Q: The target is SsrA-binding protein from Bacteria candidate phyla: MKILALNRRAKHDYELLERLEAGLVLAGQEVKSVKLGHVSLKGSFIHLRNGEAYLENCHIRRYSQASQIHAYEPTQSRKLLLKRKELDHLQTSKRAEGLAIIPTAIGVTRGLIKLEIAIGRGRKRYDKRQVARAKAIQKDASLEVKARLNN

The starting minibinder is: MSELEIAAERAKRVAKILNADPEAFKLPPLEYEKIAREAGLTRPQVGLNEEGIVVVVAKVGDRWYRFKVSPKGEILLAKELR

Structure prediction before any mutation:
Amino acid sequence: MKILALNRRAKHDYELLERLEAGLVLAGQEVKSVKLGHVSLKGSFIHLRNGEAYLENCHIRRYSQASQIHAYEPTQSRKLLLKRKELDHLQTSKRAEGLAIIPTAIGVTRGLIKLEIAIGRGRKRYDKRQVARAKAIQKDASLEVKARLNN
Amino acid sequence: MSELEIAAERAKRVAKILNADPEAFKLPPLEYEKIAREAGLTRPQVGLNEEGIVVVVAKVGDRWYRFKVSPKGEILLAKELR
């Protein structure tokens, strides 16, 4: 794979246990942008829904200005191309506690755009500030919902 | 408030929290999900980009929704995912 973008935080945030390579369903103009390196995996994630896998929040720069007529969303969802057995494996792994599916790299293999993904275990356990912040967030959300429901 | 409006308000809260905390970018992505679950979102996943825009994917009723939220906490997009 000729790498065009890396998710540089993947190894910092996760212990990477297993690697897979997937195809991506991209519009023709998106393929051109990715091949130019106009793509970012920062903040991207994999979402499993309806028996499929999707790359979310990956930014691909618009290649052509003509797309104004059809409004292009640079972070739109893109379907992964995986074998059925691979999809089943991801689904099973996602159910395990502490495991996530992480986009790690995007690049070209034999002229085709490919996404490297990993199954990883999240790092970071306990942080007193995280616990305190989580309690504050939960309290605020609960109060807002109660106030709205009581009116 | 509809379920969608409640989820949107929760997504806005998550975006404000992440953008107001100078250490948010140091958090592992699973902590963003934890923050979103504690804000009351169902089965959330969360991404933060370089510009502070937050994307939340969460279940609203029987459907999946994507919320794109500005650093100021404004909904830029709310779209049902198929």

A: All structures and outcomes here are computed, not measured, with each effect judged by comparing predicted interfaces.

Q: What does E38R + V57A do to the binder?

A: It is predicted to impair binding greatly. On strand 2, V57 rests against target F45, H47 and E56; the smaller alanine no longer reaches E56, and the binder shifts. On helix 2, E38 only grazes the target, and arginine finds no lasting partner.

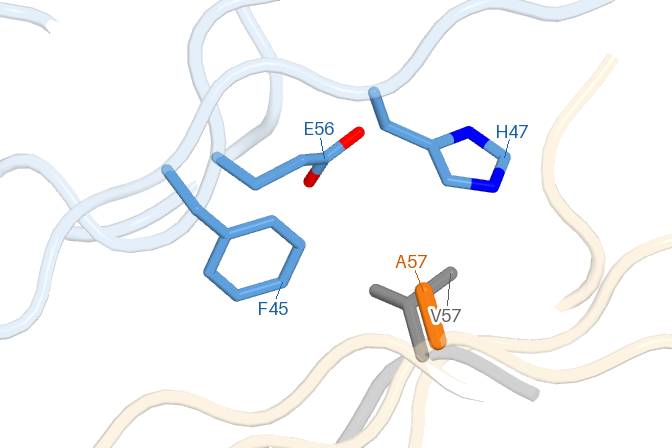
V57A beside target F45, H47 and E56, with the old side chain gray, the new one orange and target residues blue. These views use one predicted model apiece and draw its polar contacts as dashes; the description keeps to bonds found in a majority of the models.

Q: And P29K + R66Y?

A: This candidate is far inferior by the score. In the reference, P29 on helix 2 touches target D13 and Y14, while R66 on strand 3 hydrogen-bonds to the backbone of target T75. The candidate has no reliable placement, so its contacts cannot be read.

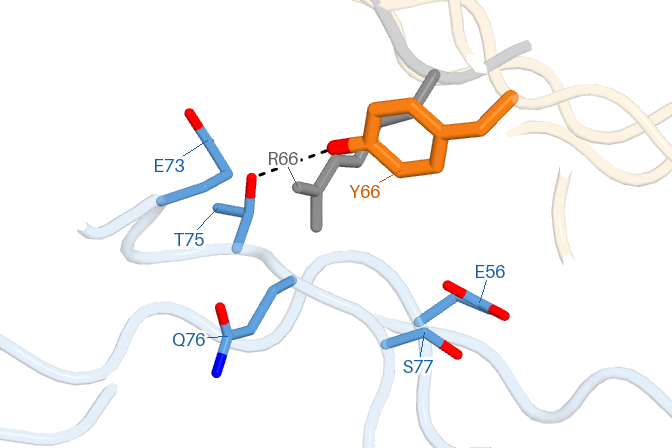
R66Y near target E56, E73 and T75.

Q: How about K26E + V55Y?

A: Predicted binding is greatly impaired. Loop residue 26 keeps its backbone hydrogen bond to target R9 and adds a salt bridge. On strand 2, tyrosine gains a hydrogen bond to target T75 but loses valine's contact with target F45, which may matter more.

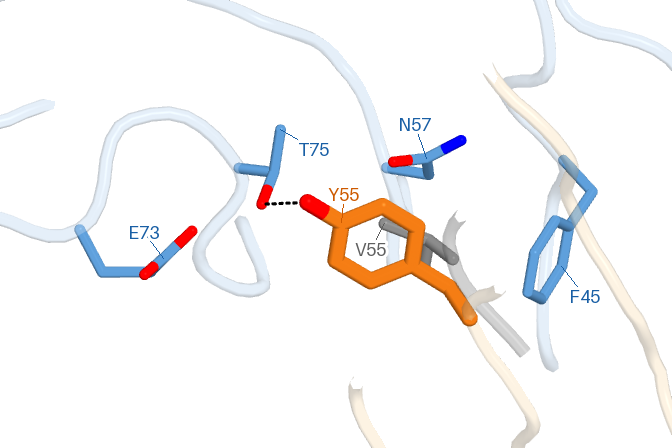
V55Y among target F45, N57, E73 and T75.

Q: What comes of R13Q + L81T?

A: By the score it is much inferior, and its position on the target is uncertain. R13 on helix 1 has no regular partner, whereas L81, in the terminal loop, leans on target R49. Shorter, polar threonine may suit that spot poorly, though neither replacement is isolated.

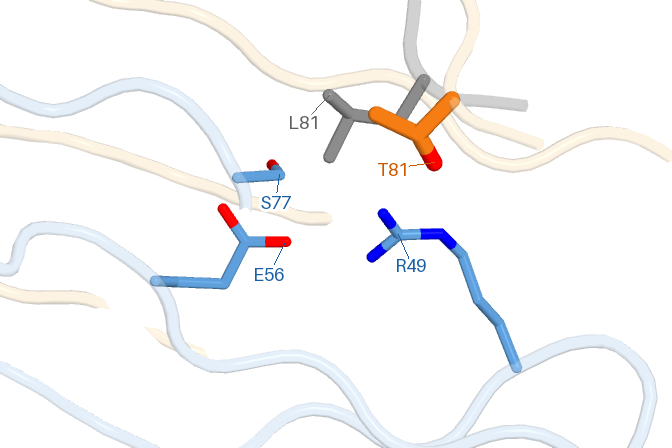
L81T near target R49, E56 and S77.

Q: What about L27Y + E38Q?

A: The pair is predicted to improve binding and becomes the reference. Loop residue L27 only brushes target R9. In a shifted pose, Y27 makes a backbone hydrogen bond to R9 and both lies against and hydrogen-bonds to target R125, as suits an aromatic ring with a hydroxyl. Binder K26 and P28 also reach target K128. Q38 has no steady contact, but could contribute indirectly.

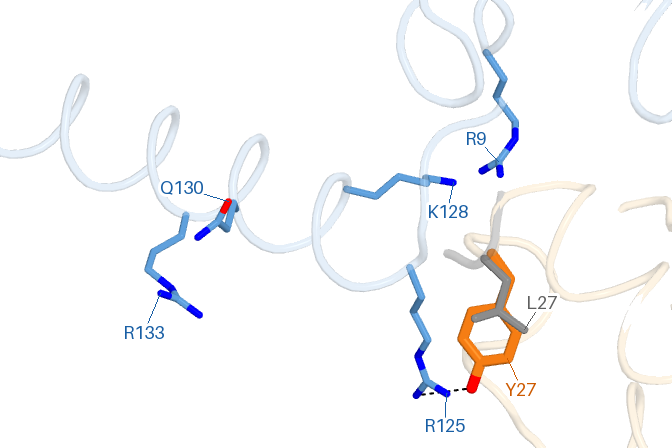
L27Y near target R9, R125 and K128.

Q: How does P28S + Q45D compare?

A: It is far inferior by the score. Loop residue P28 nestles against target R123, K124, R125 and K128; serine meets target Y14 instead as the binder moves. On strand 1, Q45 touches target F45 and hydrogen-bonds to the backbone of target I46. Aspartate keeps F45 but trades that bond for one to target H47 and a salt bridge with target K94.

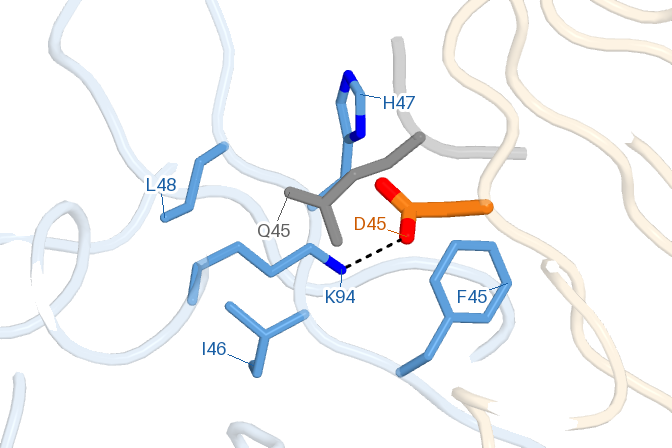
Q45D beside target F45, I46, H47 and K94.

Q: And I6R + Q45D?

A: A large impairment of binding is predicted. Position 6, on helix 1, makes no steady contact either way. D45 swaps partners as before, while binder Y27 and P28 stop resting on target R125.

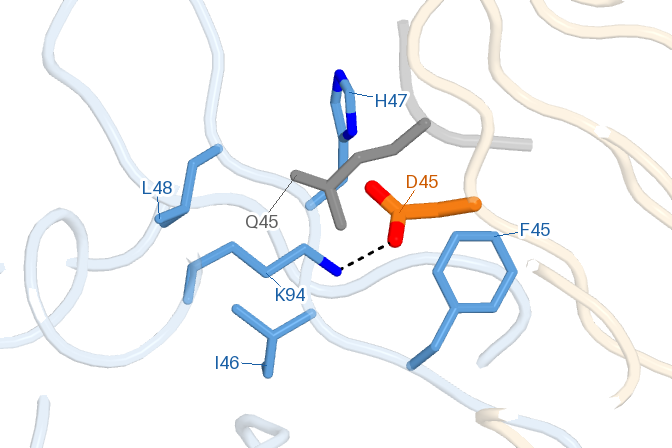
Q45D with target I46, H47 and K94.

Q: What does P29L + Q45D give?

A: A candidate inferior by the score. L29 gives up proline's contact with target D13, touches target F45 and forms a backbone hydrogen bond to target Y14. D45 again pairs with target K94, and the shifted binder loses its packing on target R125.

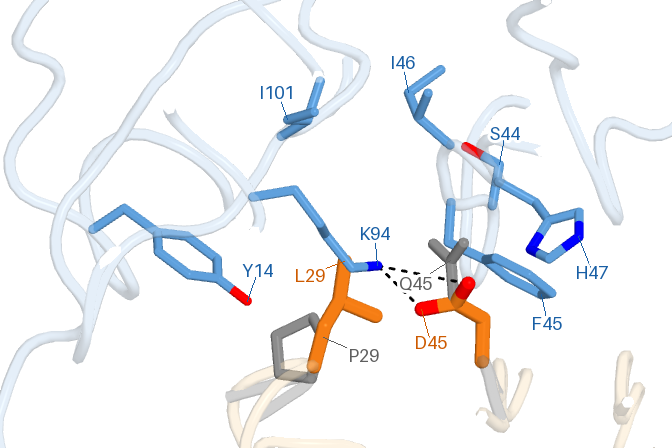
Q45D and P29L near target Y14, F45 and K94, with the old binder overlaid on the new pose.

Q: How does Q45D + R66K fare?

A: It is predicted to impair binding. D45 again abandons the backbone of target I46, and the pose moves. Lysine keeps arginine's bond to the backbone of target T75, but loses the additional T75 hydrogen bond and moves the salt bridge from target E73 to E56. Equal charge does not preserve the same contacts.

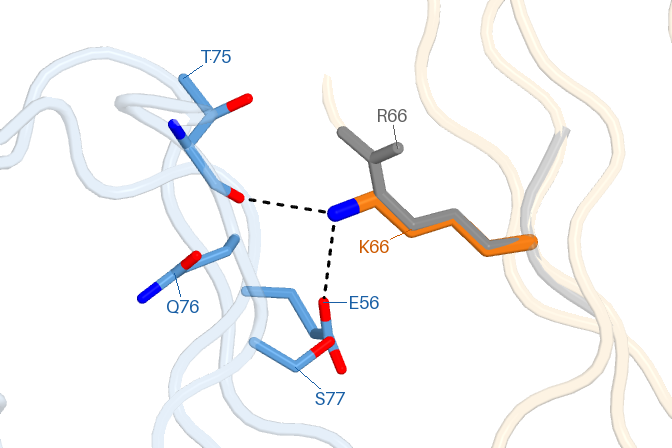
R66K near target E56 and T75, with the old binder overlaid on the new pose.

Q: What about Y27L + L81M?

A: The score marks it inferior. Restoring leucine removes Y27's bonds to target R9 and R125, and binder R66 loses its salt bridge with target E73. Methionine still contacts target R49, which suggests, without proving, that the tyrosine is what is missed.

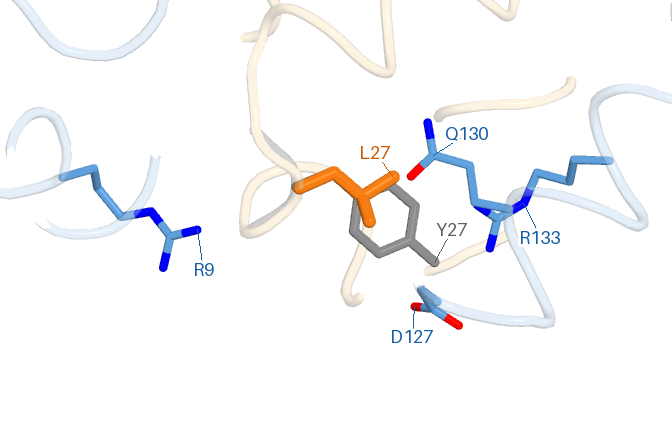
Y27L near target R9, D127 and R133, with the old binder overlaid on the new pose.

Q: And P29L + V57I?

A: Binding is predicted to be impaired. Isoleucine keeps valine's partners, and L29 again reaches target Y14 and F45. As the pose shifts, binder Y27 and P28 slide from target R125 toward Y126, perhaps a poorer seat.

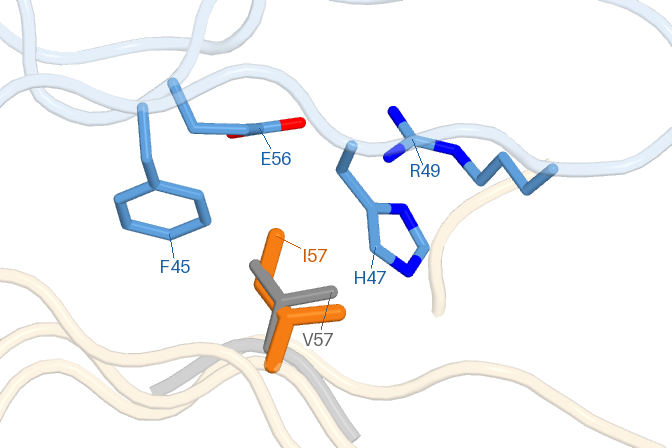
V57I beside target F45, H47 and E56.

Q: What happens with I6R + F25Q?

A: This candidate is superior by the score and becomes the reference. R6 has no steady partner, loop residue 25 loses its backbone hydrogen bond to target R9, and binder E50 loses a salt bridge with target K42. The contacts do not explain the gain.

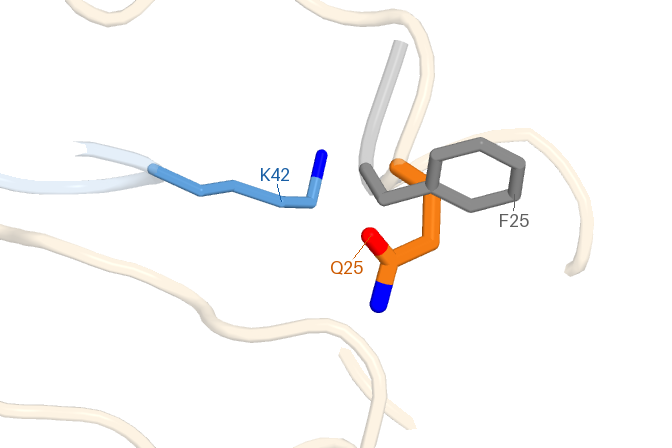
F25Q near target K42.

Q: How about G47L + W64T?

A: It is predicted to impair binding severely, and no dependable pose emerges. G47 on strand 1 lies close to target G43, F45 and N57, where leucine may not fit. W64 on strand 3 covers target H47 and R49, a span threonine probably cannot match.

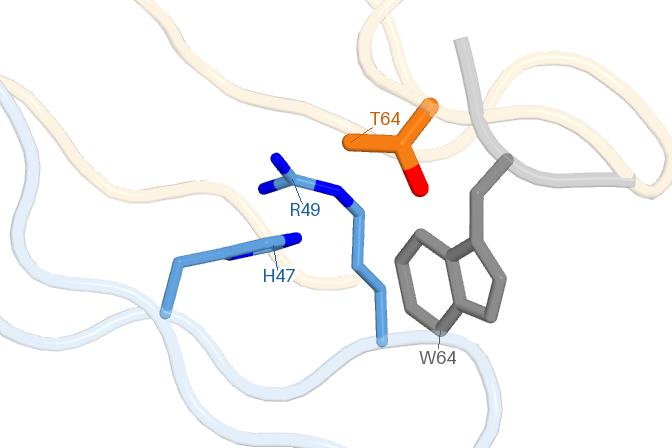
W64T beside target H47 and R49.

Q: What follows from Q45D + V55A?

A: It is inferior by the score. D45 again turns to target H47 and K94, while alanine keeps target N57 but loses F45. The binder shifts, and its Y27 loses the hydrogen bonds to target R9 and R125.

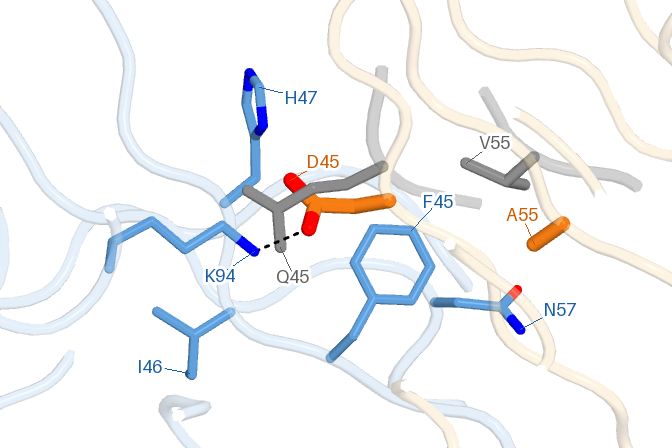
Q45D and V55A near target F45, N57 and K94.

Q: And Q45D + L48M?

A: The prediction is greatly impaired binding. On strand 1, methionine merely skims target G43 and N57, as leucine does. D45 makes its usual exchange, and binder Y27 again loses its hydrogen bonds.

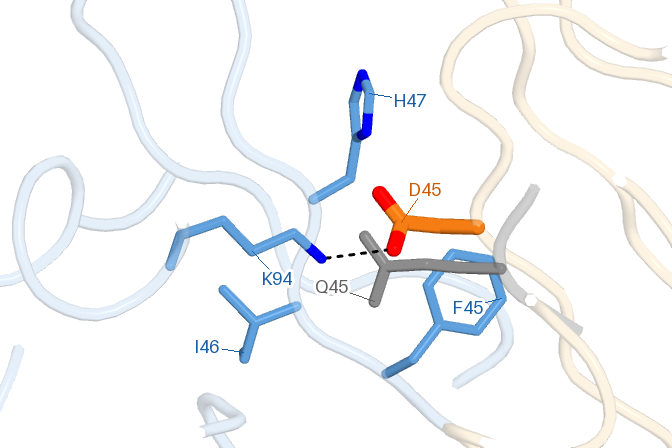
Q45D among target F45, I46, H47 and K94.

Q: What does Q45D + V57I do?

A: By the score, it is far inferior. I57 preserves valine's contacts, but D45 lacks the bond to target I46, and the displaced binder's Y27 comes away from target R9 and R125. Aspartate may be too short for glutamine's role, and its new partners may pull the binder out of position.

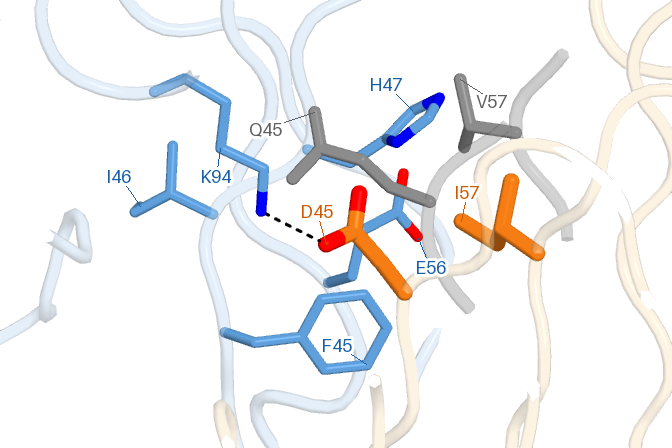
Q45D and V57I near target F45, H47, E56 and K94.

Q: How does P28S + P29L compare?

A: Predicted binding is essentially unchanged, and the reference stays. S28 leaves target R123, K124 and R125 for Y14, keeping D13, and binder Y27 loses its hydrogen bond to R125. L29's backbone bond to target Y14 and contact with F45 may compensate. This hints that Q45D caused the losses when paired with either replacement, although the reference has since changed.

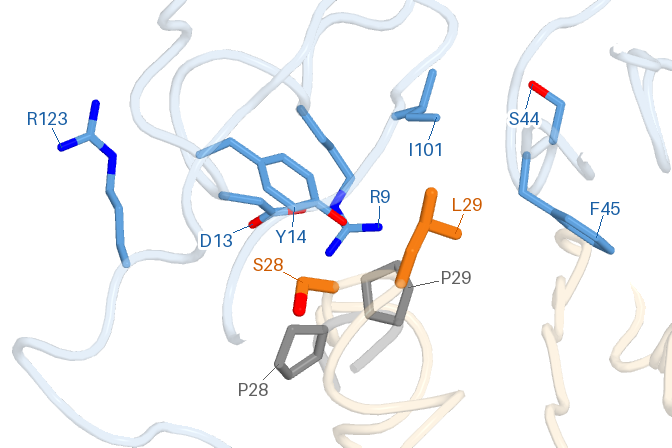
P28S and P29L near target D13, Y14, F45 and R123.

Q: Which design is best overall?

A: The one carrying I6R + F25Q + L27Y + E38Q, predicted to bind better than the start through a confidently modelled interface: MSELERAAERAKRVAKILNADPEAQKYPPLEYEKIARQAGLTRPQVGLNEEGIVVVVAKVGDRWYRFKVSPKGEILLAKELR

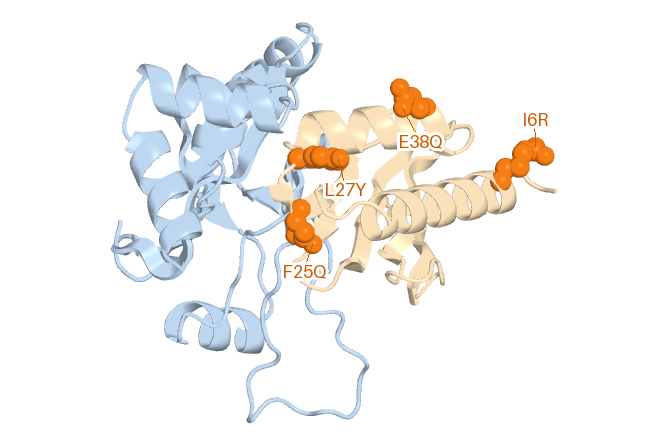
The final complex, with the target pale blue, the binder pale orange and side chains that differ from the start as orange spheres.

Q: What does this target want from a binder?

A: Most evidence comes from paired replacements, so individual roles are inferred. On the binder's strands, the predictions favor glutamine at 45 to bond with the backbone of target I46, valines at 55 and 57 against target F45, and little bulk at 47. They favor tryptophan at 64 over target H47 and R49, a long nonpolar residue at 81 against R49, and arginine at 66 for target E73 and T75, with binder K68 also pairing with E73.

In the loop, they favor tyrosine at 27 against target R9 and R125, with binder E31 adding a salt bridge to R125. Prolines at 28 and 29 fit, though serine and leucine together do about as well.

They argue against shrinking the side chains that cover the target's strands, and against aspartate at 45, which is inferior in every pairing despite its added salt bridge.